# A nanobody against the sulfurtransferase TusA

The surface covered by this nanobody spanned a sheet and a neighboring helix of TusA, a sulfurtransferase from Pseudomonadota. The binder's CDR3 paired with one strand and reached toward the helix, while its CDR2 and framework rested on the sheet.

Target sequence: MYCPEPVMLLHNKIRDIAEGDLLRVIATDPSTERDIPKFCLYLGHELLETGQDGDRYVYLIKKKAET

Starting nanobody: QVQLVESGGGLVQAGDSLRLSCAASGRPISLDSIGWFRQALGKEREFVAVILRSGSSTYYTDSVKGRFTISRDNAKNTVYLQMNSLKPEDTAVYYCARIPETDLNLRSLDHDGYYWGQGTQVTVSS

The predicted pose of the binder on its target:
């Protein structure tokens, strides 16, 4: 699976928060509309919002909680 | 120095309402997405509600939908959590926090970590 640089950065940022915590993500690359939902699906994170704020794509992710 | 201070907790009966406040200092609340989290004794901290910066978008955990409302008053630099129809299972220390935000196009590290208040206890007796 190819892991583009924006998704690699996101992976690193998500490691820095606790399970069940939120992260708001901003990107200008339209490929993130495909790649961020795939990232969340594959890793089990919850994608609470996708949208746009002006010229930017915005996402709200809740880090999965493990038992 | 950015600080978040929660207030408004207390001991109430099942079915009662409480309004929590999260007062910010040192930084306009309009610049941040603010969430409420709670931690019951012996449990992990859990997400309750969030209000996003730049708007009115709000999200809630399922167990509080329809009972809790998050709102923001930029003039008072404060975020509120209105808690209605309280249940014993809502008993917890409630924390407000700034939600981290990261821009995937930037490579610099900056102030995008969580900042947490000190918490306010809510106890709901049956």
């Amino acid at each position: 699976m190819y892991c583009p640089e924006p998704v690699m950065l996101l992976h690193n940022k998500i490691r820095d928060i606790a399970e069940g915590d939120l992260l708001r993500v901003i990107a200008t690359d339209p490929s993130t509309e495909r790649d961020i939902p795939k990232f969340c699906l594959y890793l089990g994170h919850e994608l609470l919002e996708t949208g746009q704020d002006g010229d930017r794509y915005v996402y709200l992710i809740k880090k999965k909680a493990e038992t | 120095q950015v600080q978040l201070v929660e207030s408004g907790g207390g001991l109430v009966q099942a079915g009662d309402s409480l309004r929590l406040s999260c007062a910010a200092s040192g930084r306009p609340i309009s610049l941040d997405s603010i969430g409420w989290f709670r931690q019951a004794l012996g449990k992990e901290r859990e997400f309750v509600a969030v209000i996003l910066r730049s708007g009115s978008s709000t999200y809630y955990t399922d167990s509080v939908k329809g009972r809790f409302t998050i709102s923001r008053d930029n003039a008072k630099n404060t975020v509120y959590l209105q808690m209605n129809s309280l249940k014993p299972e809502d008993t917890a220390v409630y924390y407000c926090a700034r939600i981290p935000e990261t821009d995937l196009n930037l490579r610099s590290l900056d102030h995008d970590g969580y900042y947490w208040g000190q918490g306010t206890q809510v106890t709901v007796s049956s």

Numbering runs sequentially along each chain, without an antibody scheme. Binding was never measured; every structure and outcome here was computed. Each mutant was compared with the template, the best design up to that point, and substitutions always refer to the binder.

## 1. Val50→Trp + Asp112→Asn

Val50, in CDR2, lay against the target's Leu22, while Asp112 in CDR3 had no lasting partner. The mutant was predicted to bind far worse, and the template stayed. No reliable complex emerged, perhaps because tryptophan was too large for a space that had held valine.

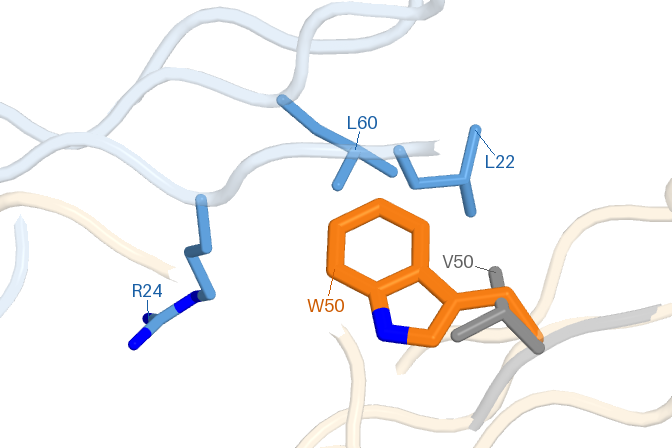
Val50→Trp overlaid on the template's pose near target Leu22, Arg24 and Leu60, with the old side chain gray, the new one orange and target residues blue. Dashes in these pictures mark polar contacts in a single prediction; some don't hold up in repeat predictions, and the text doesn't count them.

## 2. Leu104→Ile + Leu106→Gly

In CDR3, Leu104 nestled among target Pro6, Leu9, Leu10, Val25 and Ala27, its backbone hydrogen-bonded to Ile26. Leu106 made no consistent contact. Predicted binding was about unchanged, so neither substitution was kept. Isoleucine lost target Leu10 but preserved the rest, suggesting that an aliphatic side chain of equal size could serve.

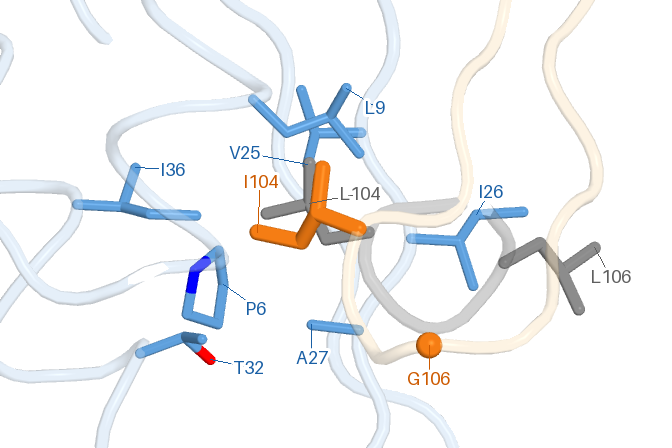
Leu104→Ile + Leu106→Gly, with target Pro6, Leu9, Val25, Ile26 and Ala27.

## 3. Ile99→Asn + Asp103→Leu

Ile99 in CDR3 covered the target's Leu22 and Leu23; Asp103 touched its Ile26 and formed a salt bridge with its Arg56. The calculation strongly disfavored this pair and found no dependable pose. A polar amide against leucines could have been costly, as could the loss of the charge pair.

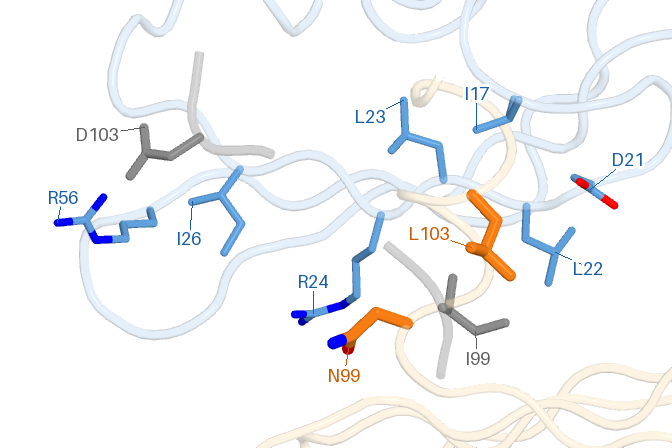
Ile99→Asn + Asp103→Leu overlaid on the template's pose, near target Leu22, Leu23, Ile26 and Arg56.

## 4. Asn105→Tyr + Arg107→Lys

Further along CDR3, Asn105 hydrogen-bonded to the side chain and backbone of target Thr28, and Arg107 paired with target Glu5. This mutant was a much poorer predicted binder, with no trustworthy placement. Tyrosine may have crowded the target's loop, or lysine may have replaced arginine's longer reach poorly.

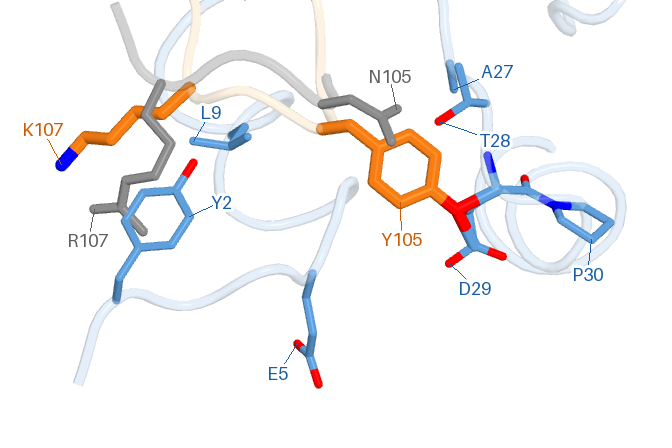
Asn105→Tyr + Arg107→Lys, with target Glu5, Ala27, Thr28 and Asp29.

## 5. Ile99→Phe + Asp112→Glu

Ile99 sat on target Leu22 and Leu23, whereas Asp112 had no steady hold on TusA. Together the substitutions were predicted to weaken binding greatly, and the pose became uncertain. Since phenylalanine is also hydrophobic, shape probably mattered at position 99, although the glutamate could not be cleared of blame.

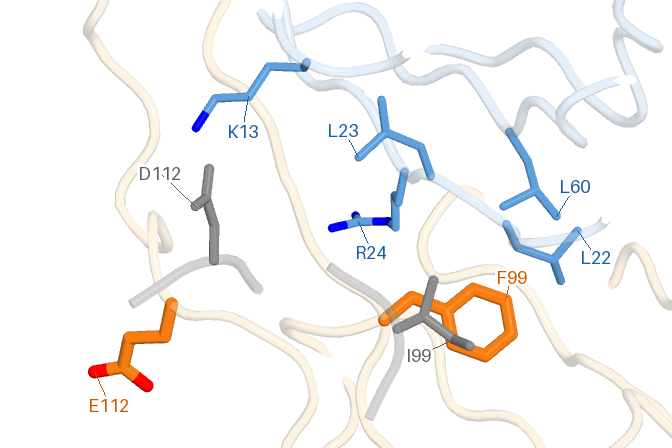
Ile99→Phe + Asp112→Glu, with target Leu22, Leu23 and Arg24.

## 6. Ser57→Arg + Asn105→Ser

Ser57 in CDR2 only grazed target Glu49, and Asn105 made its hydrogen bonds to target Thr28. The calculation favored the mutant, which became the template with both substitutions.

Arg57 still only grazed that glutamate, and Ser105 rested on the threonine without the hydrogen bonds. The contacts did not explain the gain, though a positive charge near an acid might have helped.

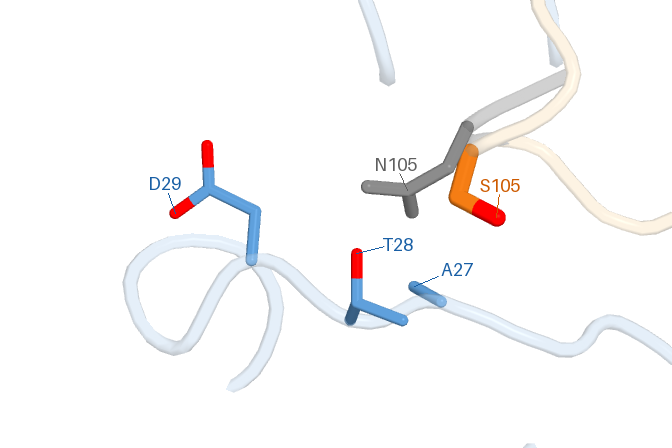
Asn105→Ser, with target Ala27, Thr28 and Asp29.

## 7. Ser105→Val + Ser108→Asp

The newly installed Ser105 leaned on target Thr28, and Ser108 brushed target Lys13. The pair was predicted to bind far worse and was dropped. Val105 still touched the threonine, while Asp108 found no stable partner despite the nearby lysine. So small a change in contacts left the loss unexplained.

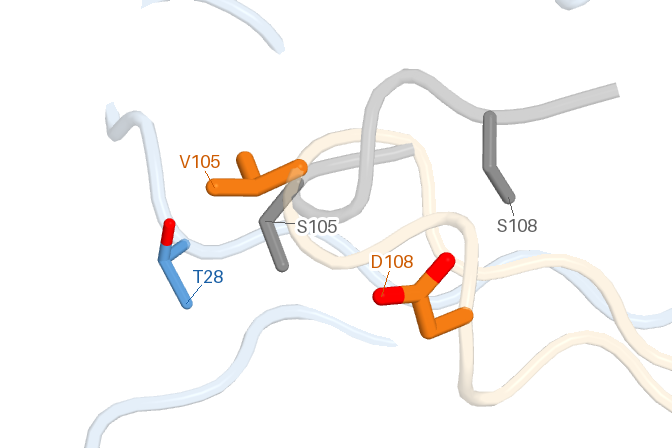
Ser105→Val + Ser108→Asp, with target Thr28.

## 8. Tyr59→Phe + Asp103→Arg

Tyr59 in CDR2 lay across target Leu48, Glu49 and Leu60 and hydrogen-bonded to the glutamate. Asp103 now contacted only target Ile26. A much poorer predicted binder resulted.

Phe59 lost the hydrogen bond and target Leu48, while Arg103 came close to target Arg56, plausibly repelling it. The binder's Arg107 also lost its salt bridge with target Glu5.

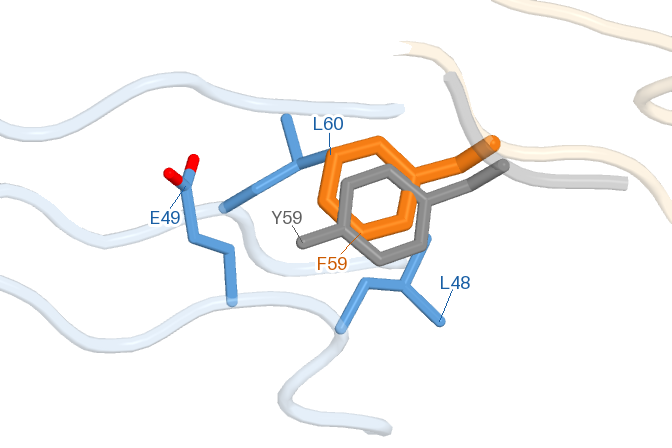
Tyr59→Phe, with target Leu48, Glu49 and Leu60.

## 9. Tyr59→Arg + Thr102→Arg

Tyr59 held the patch around target Glu49. Thr102, in CDR3, touched target Lys13, Leu23 and Val25, with backbone hydrogen bonds to Arg24 and Ile26. The mutant was heavily disfavored by the calculation and could not be placed reliably. Arginine at 102 would have brought positive charge to a largely hydrophobic spot beside a lysine, a likely liability.

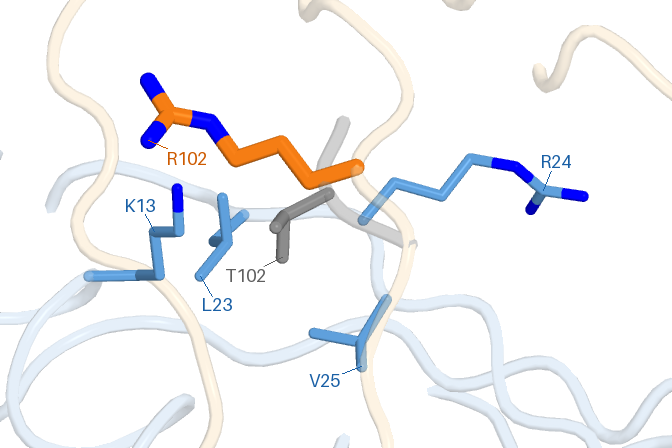
Thr102→Arg overlaid on the template's pose, near target Lys13, Leu23, Arg24 and Val25.

## 10. Leu104→Phe + Tyr114→Lys

Leu104 occupied the hydrophobic pocket between the target's helix and strand. Tyr114 in CDR3 touched target Ile17, Asp21 and Leu22, hydrogen-bonding to the last one's backbone. This combination was predicted to bind much worse.

Phe104 stayed in the pocket but lost target Ala27. Lys114 formed a salt bridge with target Asp21 and gave up the tyrosine's other partners, perhaps a poor exchange.

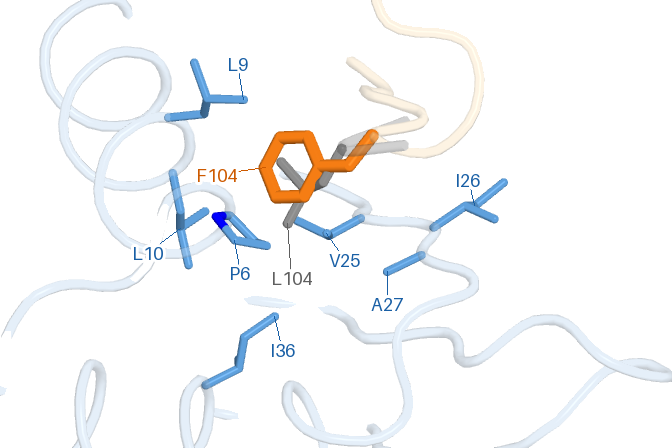
Leu104→Phe, with target Pro6, Leu9, Leu10, Val25 and Ala27.

## 11. Leu104→Val + Leu109→Lys

Leu104 filled that same pocket, while Leu109 in CDR3 skimmed target Lys13. The calculation disfavored the mutant by a wide margin. Val104 kept all of leucine's partners, and Lys109 had none. The contacts offered little explanation; valine may have filled the space loosely, or the two lysines may have repelled each other.

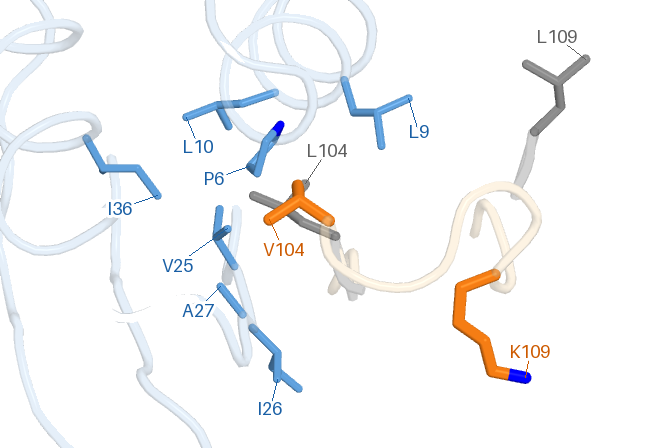
Leu104→Val + Leu109→Lys, with target Pro6, Leu9, Leu10, Val25 and Ala27.

## 12. Ile99→Tyr + Asp110→Asn

Ile99 contacted target Leu22 and Leu23, and Asp110 in CDR3 had a backbone hydrogen bond to target Lys13. The mutant was a far poorer predicted binder, lacking any convincing pose. As with phenylalanine, a ring at 99 may not have fitted, though removing the aspartate's charge could have contributed.

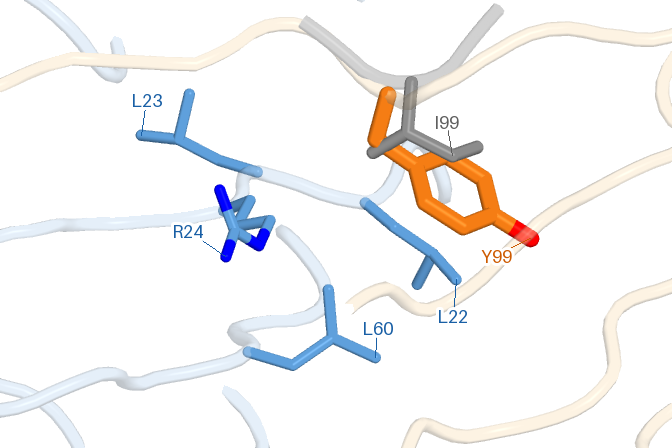
Ile99→Tyr, with target Leu22, Leu23 and Arg24.

## 13. Ser33→Asp + Leu109→Tyr

Ser33 in CDR1 made only glancing contact with target Arg24, as did Leu109 with target Lys13. This mutant was predicted to bind better, and both substitutions entered the template.

Asp33 formed a salt bridge with the arginine, while Tyr109 remained marginal. The charge pair seemed the likelier cause, but it was not tested alone, and the binder's Phe47, Leu52 and Pro100 also gained contacts.

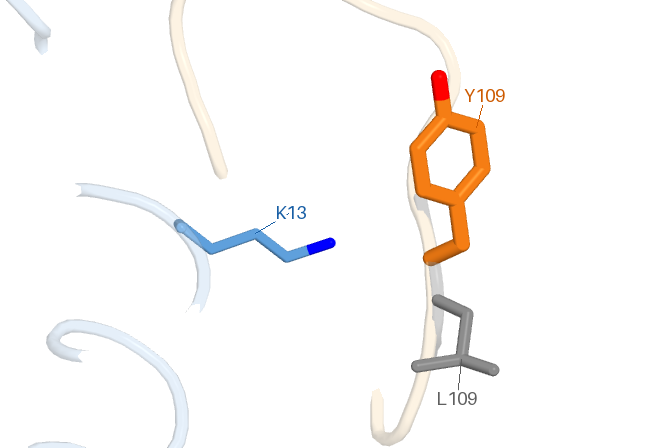
Leu109→Tyr, with target Lys13.

## 14. Asp103→Asn + Asp110→His

In the new template, Asp103 rested on target Ile26 and Asp110 formed a salt bridge with target Lys13. The calculation had no real preference, so the template stood.

Asn103 retained its contact, His110 scarcely reached the lysine, and Ser105 gained hydrogen bonds to target Thr28. Neither negative charge appeared essential, although gains and losses might have canceled.

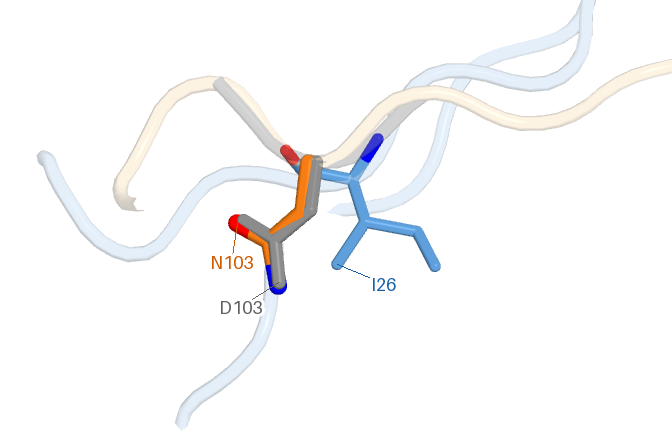
Asp103→Asn, with target Ile26.

## 15. Thr102→Ala + Asp103→Val

Thr102 paired with the target's strand and touched its Lys13, Leu23 and Val25; Asp103 lay on its Ile26. Changing both gave a much poorer predicted binder.

The pose shifted. Ala102 lost the backbone hydrogen bonds and most packing, while Val103 moved onto target Lys13 and Leu23. Possibly alanine left a gap that the loop slid over to fill.

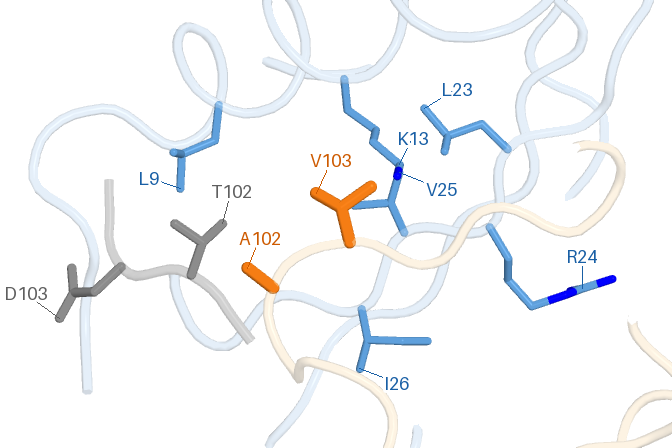
Thr102→Ala + Asp103→Val, with the template overlaid on the new pose, near target Lys13, Leu23, Val25 and Ile26.

## 16. Glu101→Phe + Asp110→Trp

Glu101 in CDR3 lay along target Arg24, and Asp110 paired with target Lys13. The two aromatics were strongly disfavored by the calculation. Phe101 still touched the arginine, but Trp110 had only a backbone hydrogen bond to the lysine. Because histidine had shed that salt bridge without evident harm, bulk was the more plausible problem.

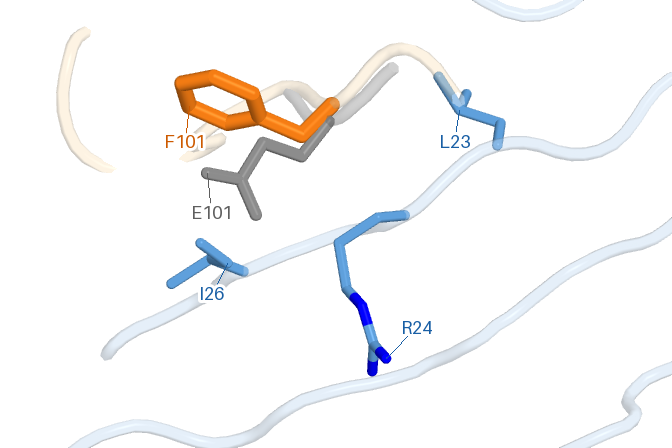
Glu101→Phe, with target Leu23, Arg24 and Ile26.

## 17. Ile99→Arg + Leu104→Val

Both original residues made hydrophobic contacts, Ile99 with target Leu22 and Leu23, and Leu104 with the pocket around target Val25. The mutant was predicted to bind far worse and yielded no credible complex. Val104 had previously allowed a pose, which cast more suspicion on placing arginine against leucines.

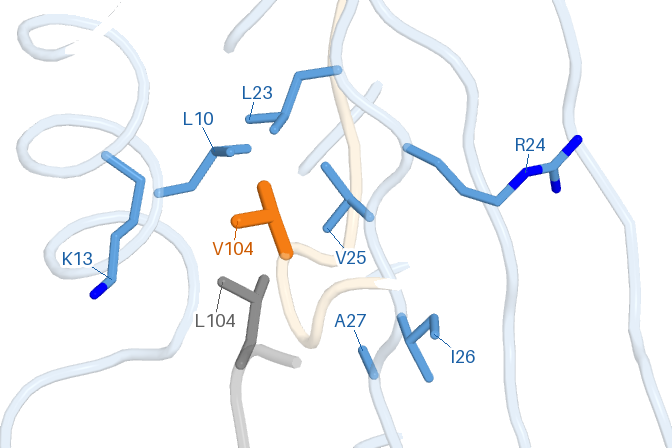
Leu104→Val overlaid on the template's pose, near target Leu10, Val25, Ile26 and Ala27.

## 18. Glu101→Pro + Tyr109→Trp

Glu101 contacted target Arg24, and Tyr109 lightly touched target Lys13. Here the calculation strongly favored the template over the mutant.

Pro101 kept the arginine and Trp109 reached target Leu9, but the binder's Pro100 and Thr102 lost packing against the strand. Proline's rigid backbone may have distorted this stretch, or tryptophan may have displaced the loop.

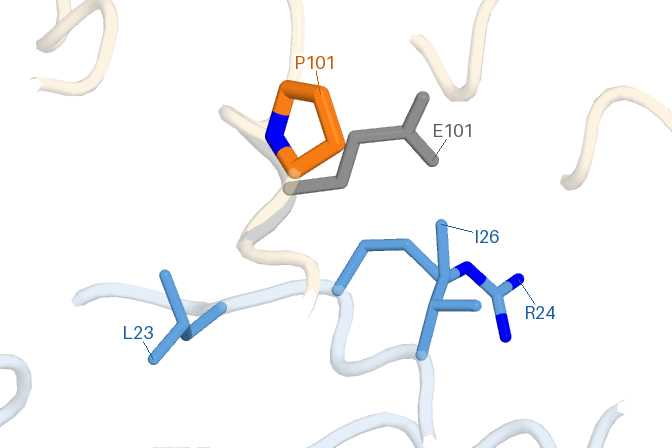
Glu101→Pro, with target Leu23, Arg24 and Ile26.

## 19. Glu101→Val + Thr102→Leu

Glu101 lay on target Arg24, while Thr102 touched target Lys13, Leu23 and Val25. The mutant was a better predicted binder and became the template.

Val101 contacted both target Arg24 and Ile26. Leu102 traded target Val25 for Leu10 and kept its backbone hydrogen bonds. Valine suits a strand, and leucine could reach further toward the helix, so better hydrophobic packing was a reasonable explanation, with the credit undivided.

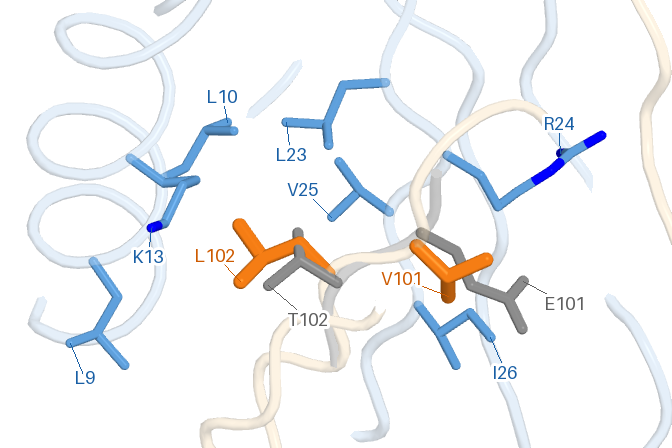
Glu101→Val + Thr102→Leu, with target Leu10, Lys13, Leu23, Arg24 and Ile26.

## What the predictions favored on TusA

Mutant 19 was the best design overall, predicted to bind far better than the start and modeled with a confident interface. It carried Ser33→Asp + Ser57→Arg + Glu101→Val + Thr102→Leu + Asn105→Ser + Leu109→Tyr.

Final nanobody: QVQLVESGGGLVQAGDSLRLSCAASGRPISLDDIGWFRQALGKEREFVAVILRSGSRTYYTDSVKGRFTISRDNAKNTVYLQMNSLKPEDTAVYYCARIPVLDLSLRSYDHDGYYWGQGTQVTVSS

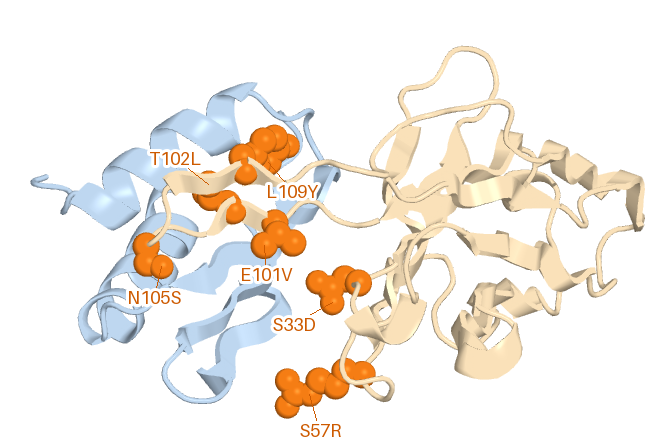
The whole final complex, with the target pale blue, the binder pale orange and side chains differing from the start as orange spheres.

Because substitutions came in pairs, each preference remained an inference. Above all, the predictions favored a CDR3 whose backbone paired with target Arg24 and Ile26, supported by medium-sized aliphatic side chains: isoleucine at 99, valine at 101, leucine at 102, and leucine or isoleucine at 104. Between these, position 103 accepted aspartate or asparagine.

Around that core, the favored design set opposite charges against the target's: Asp33 against Arg24, Arg45 against Asp21, and Arg107 against Glu5. It had a small serine at 105 and kept Val50, Tyr59 and Tyr114 on the target's sheet.

The calculation disfavored mutants with aromatic rings at 50, 99, 101, 104 or 105, polar residues at 99, proline at 101, or undersized side chains at 102 or 104. It likewise argued against positive charge at 102, 103 or 109, close to the target's own Lys13 and Arg56.